An isoleucine stands in a loop on the surface of our target, a DUF3253 domain-containing protein from Hyphomicrobiales. This hydrophobic side chain shares the site with a tryptophan, a methionine and a proline, along with several arginines and lysines.

Target sequence: MSDTPAPDAADGIAELIATMIAERGADKTVCPSEVARAIAGPDETKWRLLMHPIRVEAVKMAKAGALTIRRKGRVVDPDGFKGIYRLGAASESAAAPEEIDEAGAGNSASVRPLSQ

Starting design, a helical minibinder of 94 residues: SLVEEFLDITYRVLLILIGSYEGGGTRVAYEMKRTARDARRYMREGVTRRELRELLRSVGYIIRELEKDMEENPNGDEVLRLFEELKRIYRRLQ

All structures and binding outcomes here are predicted by computation, and none is measured. Each candidate is made from the best design so far, called the reference, and compared with it.

The first candidate changes binder Leu15 to Tyr and Lys68 to Asn. Leu15, in helix 1, rests against target Glu44, and Lys68, in helix 3, against target Lys72. Predicted affinity falls sharply, and no reliable binding pose emerges. The larger ring may fit poorly, but either change could be responsible.

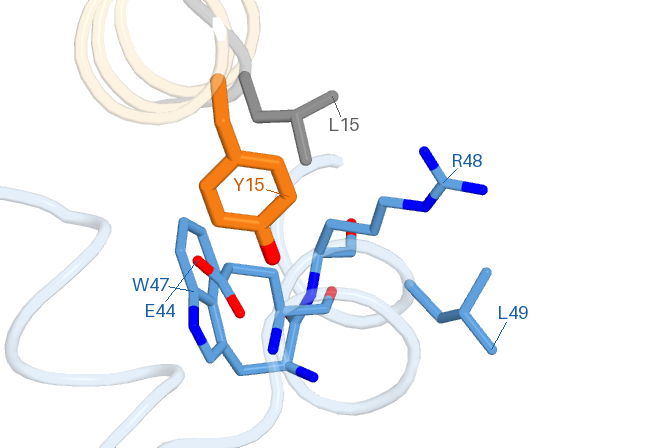
Binder Leu15 to Tyr, with the old side chain in gray, the new one in orange, and target Glu44, Trp47 and Arg48 in blue. These views use one predicted model apiece and draw its polar contacts as dashes; the text counts only contacts that most of the models share.

Next come Leu66 to Arg in helix 3 and Asn73 to Gln in the following loop. The original residues only graze target Ile84, the loop isoleucine, and Lys28, respectively. The pair is predicted to be very damaging, and the binder's placement becomes uncertain. Such light contacts explain little, though a charge in place of leucine might disturb the binder's own packing.

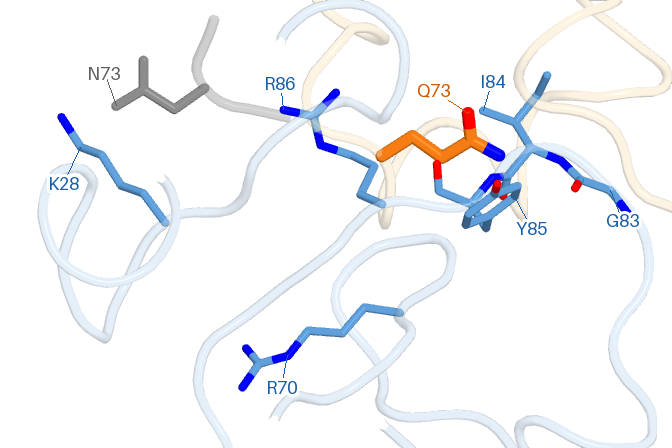
Binder Asn73 to Gln, with target Lys28, Ile84 and Arg86.

Consider Glu22 to Lys, in the loop after helix 1. The glutamate forms a salt bridge with target Arg55, touches Phe81 and Lys82, and shares a backbone hydrogen bond with Gly83. Predicted affinity is much lower, with no dependable pose. Reversing the charge probably turns attraction to Arg55 into repulsion.

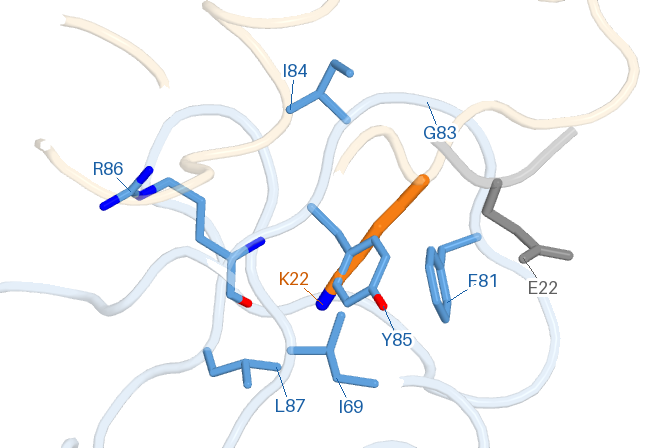
Binder Glu22 to Lys, with target Phe81, Gly83 and Ile84.

Another candidate combines Leu17 to Trp with Asp77 to Trp. Leu17, in helix 1, contacts target Ile84, while Asp77, in helix 4, pairs with target Arg86 and sits near the like charge of Glu34. Predicted affinity falls, and the pose is unresolved. Two bulky rings may be hard to accommodate, or the lost salt bridge may matter.

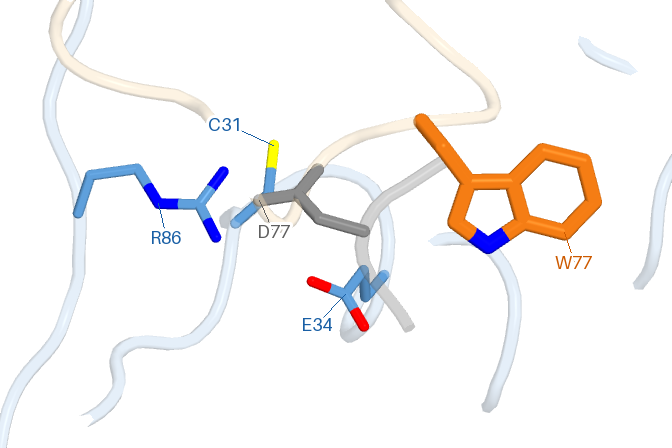
Binder Asp77 to Trp, with target Cys31, Glu34 and Arg86.

Now take Tyr21 to Ile and Glu78 to Leu. The helix 1 tyrosine lies against target Gly83 and Ile84, and the helix 4 glutamate makes a salt bridge with target Arg37. These changes are predicted to destabilize the complex severely, leaving no clear pose. An aromatic surface and a charge disappear together, so we cannot separate their costs.

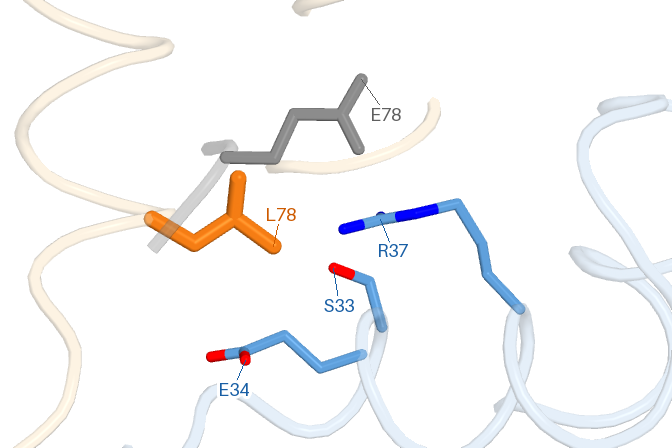
Binder Glu78 to Leu, with target Ser33, Glu34 and Arg37.

Leu15 to Tyr returns, this time with Lys68 to Asp, again replacing the residues that touch target Glu44 and Lys72. Predicted affinity falls steeply, without a trustworthy pose. Aspartate might be expected to suit a neighboring lysine, so suspicion leans toward the tyrosine, although it is never tested alone.

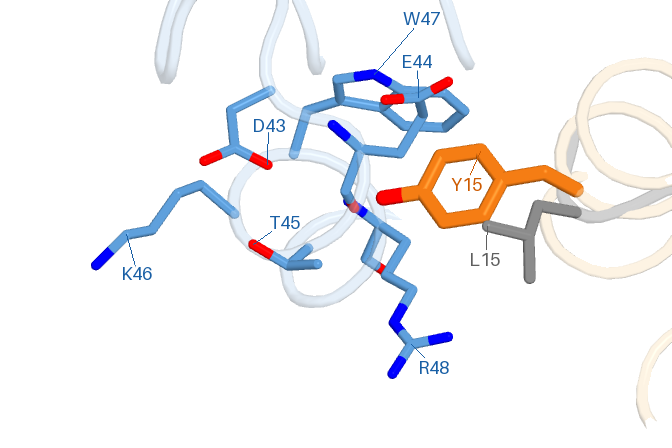
Binder Leu15 to Tyr, with target Asp43, Glu44, Trp47 and Arg48.

Ile16 to Asn alters a helix 1 residue that nestles against target Ser33 and Trp47. The change is predicted to be damaging, and the binder cannot be placed with confidence. Asparagine is similar in size but polar, which suggests that the tryptophan prefers a hydrophobic neighbor.

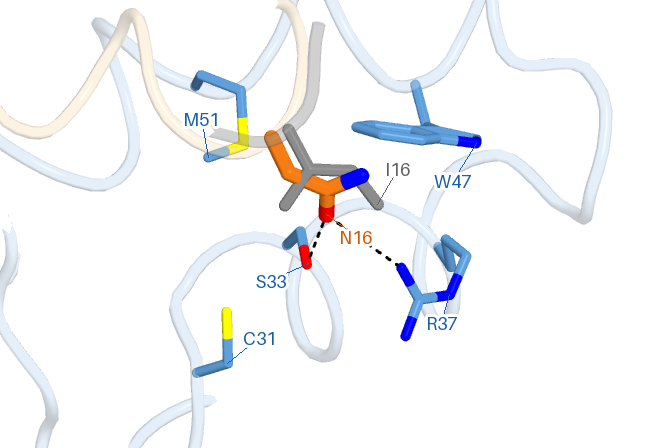
Binder Ile16 to Asn, with target Ser33, Trp47 and Met51.

The next candidate carries Asp69 to Lys and Glu78 to Gln. Asp69, in helix 3, forms salt bridges with target Arg71 and Lys72 and touches Ile84, while Glu78 pairs with target Arg37. Predicted affinity is far lower, and no convincing pose remains. Removing two acids and adding a base plausibly clashes with this positive surface.

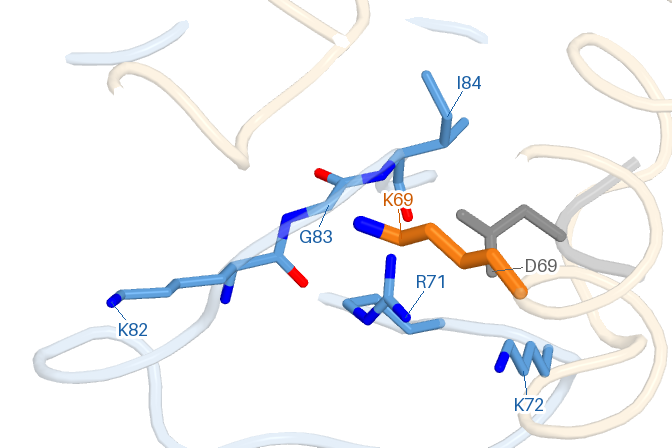
Binder Asp69 to Lys, with target Arg71, Lys72 and Ile84.

Binder Glu71 to Arg changes a helix 3 residue that has no steady contact with the target. Predicted affinity rises sharply, and this candidate becomes the reference. The arginine makes no steady contact either, so the contacts do not explain the gain. An effect on the binder's own conformation is one possibility.

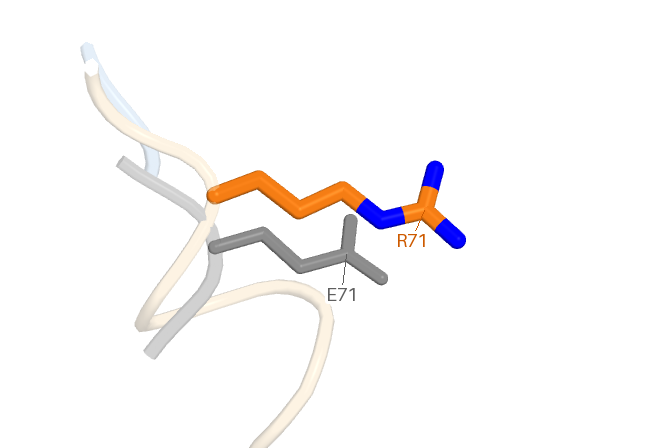
Binder Glu71 to Arg, with no target residue close enough to draw.

On this background we change Leu17 to Phe, where the leucine touches target Ile84. The change is predicted to be strongly damaging. Phenylalanine still reaches Ile84, but the pose shifts. Binder Arg12 gains a salt bridge with target Glu44, and binder Asp69 and Met70 make new contacts with Ile84. Meanwhile, binder Ser20 loses its backbone hydrogen bond to target Tyr85, and binder Leu15 and Tyr21 leave Glu44 and Ile84. In this setting, the ring seems to fit only by displacing useful interactions.

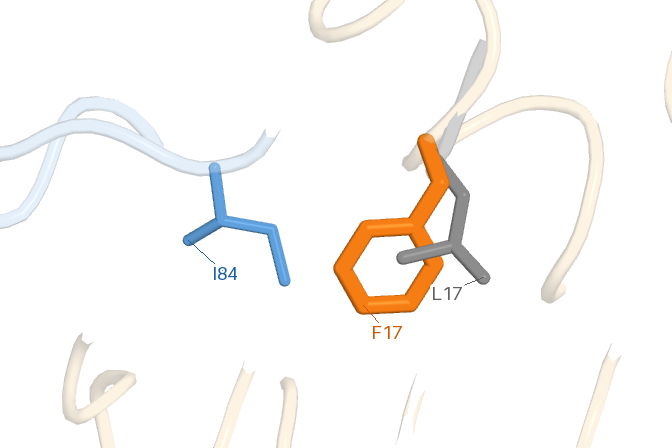
Binder Leu17 to Phe, with target Ile84.

Next, Ser20 to Met accompanies Asn75 to Val. Ser20, in helix 1, touches target Pro32 and bonds to the Tyr85 backbone, and the loop residue Asn75 has a backbone hydrogen bond with target Lys28. The pair is predicted to stabilize the complex greatly, and both changes enter the reference. In a shifted pose, Met20 meets target Met51 and Val75 meets target Ile84. Binder Arg12 pairs with target Glu44, while binder Leu17 withdraws from Ile84. Added hydrophobic contact is a likely benefit, though neither change can take sole credit.

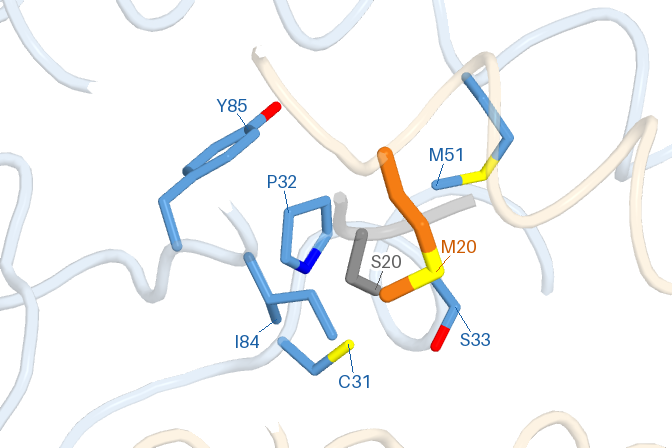
Binder Ser20 to Met, with target Pro32, Met51 and Tyr85.

Ile16 to Glu replaces a side chain that now lies against target Glu44, Trp47 and Arg48. Predicted affinity falls a long way, and the pose becomes unreliable. As with asparagine, lost hydrophobic contact is the probable cause, perhaps compounded by repulsion from Glu44.

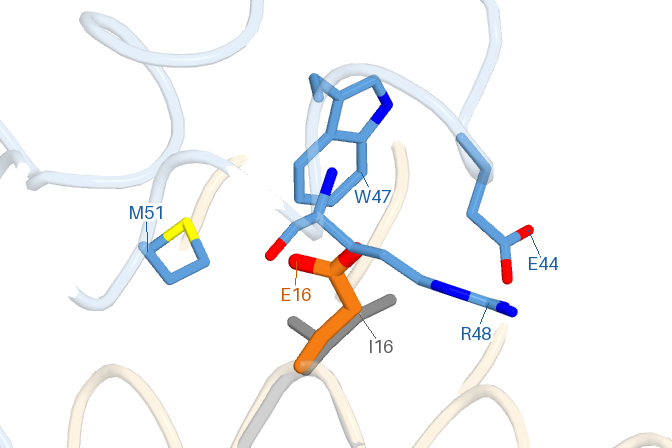
Binder Ile16 to Glu, with target Glu44, Trp47, Arg48 and Met51.

We turn to Asp69 to His with Asn73 to His. Asp69 now pairs with target Arg71, touches Ile84 and hydrogen bonds to its backbone. Asn73 touches the same two residues and bonds to the backbone of target Lys72. Predicted affinity is much lower, with no settled pose. The larger, mostly neutral rings probably cannot reproduce this polar network.

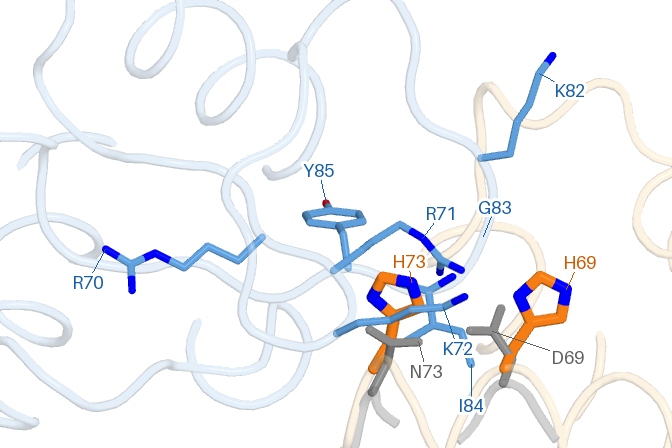
Binder Asp69 to His and Asn73 to His, with target Arg71, Lys72 and Ile84.

Asp69 to Ala changes that same partner of target Arg71 and Ile84 on its own. It is predicted to destabilize the complex greatly. The alanine has no lasting target contact, and the binder adopts a different pose, suggesting that the carboxylate helps hold the interface in register.

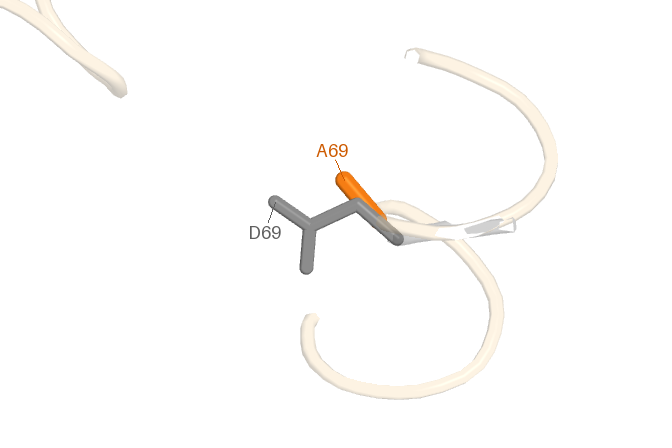
Binder Asp69 to Ala, with no target residue close enough to draw.

Leu17 to Phe now appears with Gly24 to Ser. In the current reference, Leu17 has no steady target contact, and the loop residue Gly24 makes a backbone hydrogen bond with target Lys82. Predicted affinity is higher, and both changes are carried forward. Phe17 reaches target Ile84, and Ser24 rests on Lys82. Binder Ile16 gains contact with target Met51, and binder Met20 with Pro32 and Arg55, although binder Glu22 releases Phe81 and Gly83. The earlier shift in pose may have made room for the previously costly ring, or the serine may supply the gain.

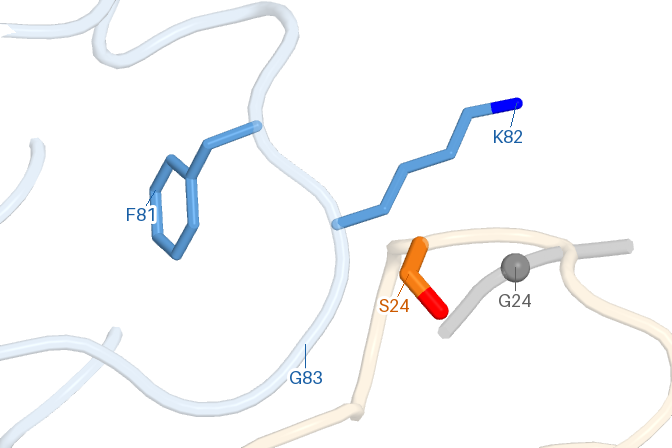
Binder Gly24 to Ser, with target Phe81, Lys82 and Gly83.

Consider Met20 to Phe with Asp69 to Glu. Met20 sits against target Pro32, Met51 and Tyr85, and Asp69 engages target Arg71 and Ile84. Predicted affinity falls, so the reference stands. Both new residues keep those partners, and Phe20 adds target Cys31 and Ile84. However, binder Ile16 trades target Met51 for Arg48, and binder Met70 loses Ile84. The larger side chains may nudge their neighbors out of place.

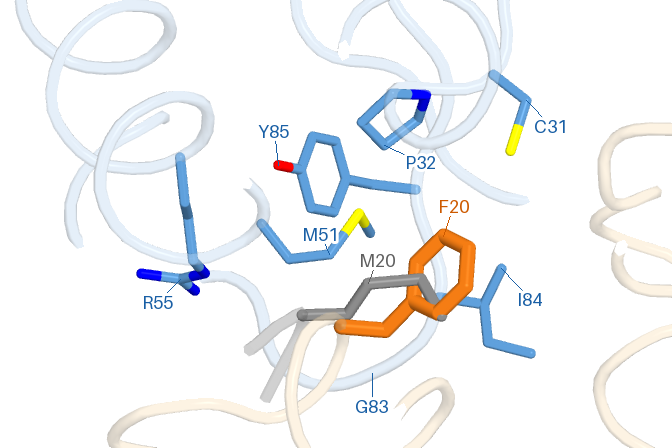
Binder Met20 to Phe, with target Cys31, Pro32, Met51, Ile84 and Tyr85.

The best design overall carries Leu17 to Phe, Ser20 to Met, Gly24 to Ser, Glu71 to Arg and Asn75 to Val, and its predicted affinity is far higher than that of the start.

Final sequence: SLVEEFLDITYRVLLIFIGMYEGSGTRVAYEMKRTARDARRYMREGVTRRELRELLRSVGYIIRELEKDMRENPVGDEVLRLFEELKRIYRRLQ

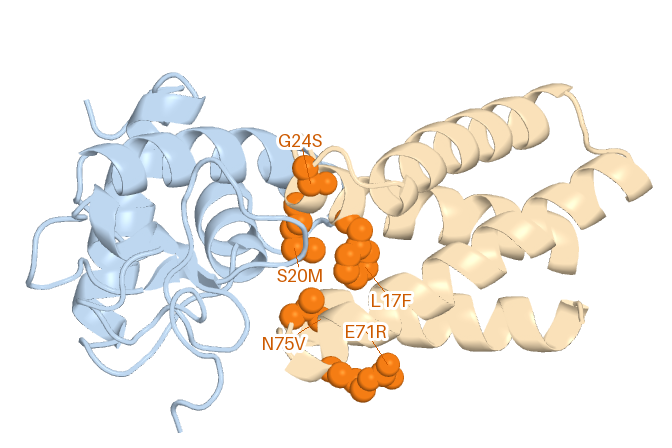
The final complex, with the target in pale blue, the binder in pale orange, and side chains that differ from the start as orange spheres.

What does this target want from a binder? The predictions favor hydrophobic cover for two patches. Binder Ile16 and Met20 serve the one formed by target Pro32, Trp47, Met51 and Tyr85, while binder Phe17, Met70 and Val75 gather around target Ile84. Phenylalanine at position 17 depends on context, being favored only in the company of Met20, Ser24 and Val75.

Around these patches, the predictions favor acids facing the target's basic residues: binder Asp69 for target Arg71 and the Ile84 backbone, and binder Glu22 near target Arg55. They also favor arginine at binder position 71, for reasons the contacts do not reveal. They argue against polar side chains at binder position 16, a positive charge at 22 and loss of the carboxylate at 69. More tentatively, since the evidence comes from paired changes, they disfavor tyrosine at 15, larger residues at 20, 69 and 73, and removal of the acid at 78.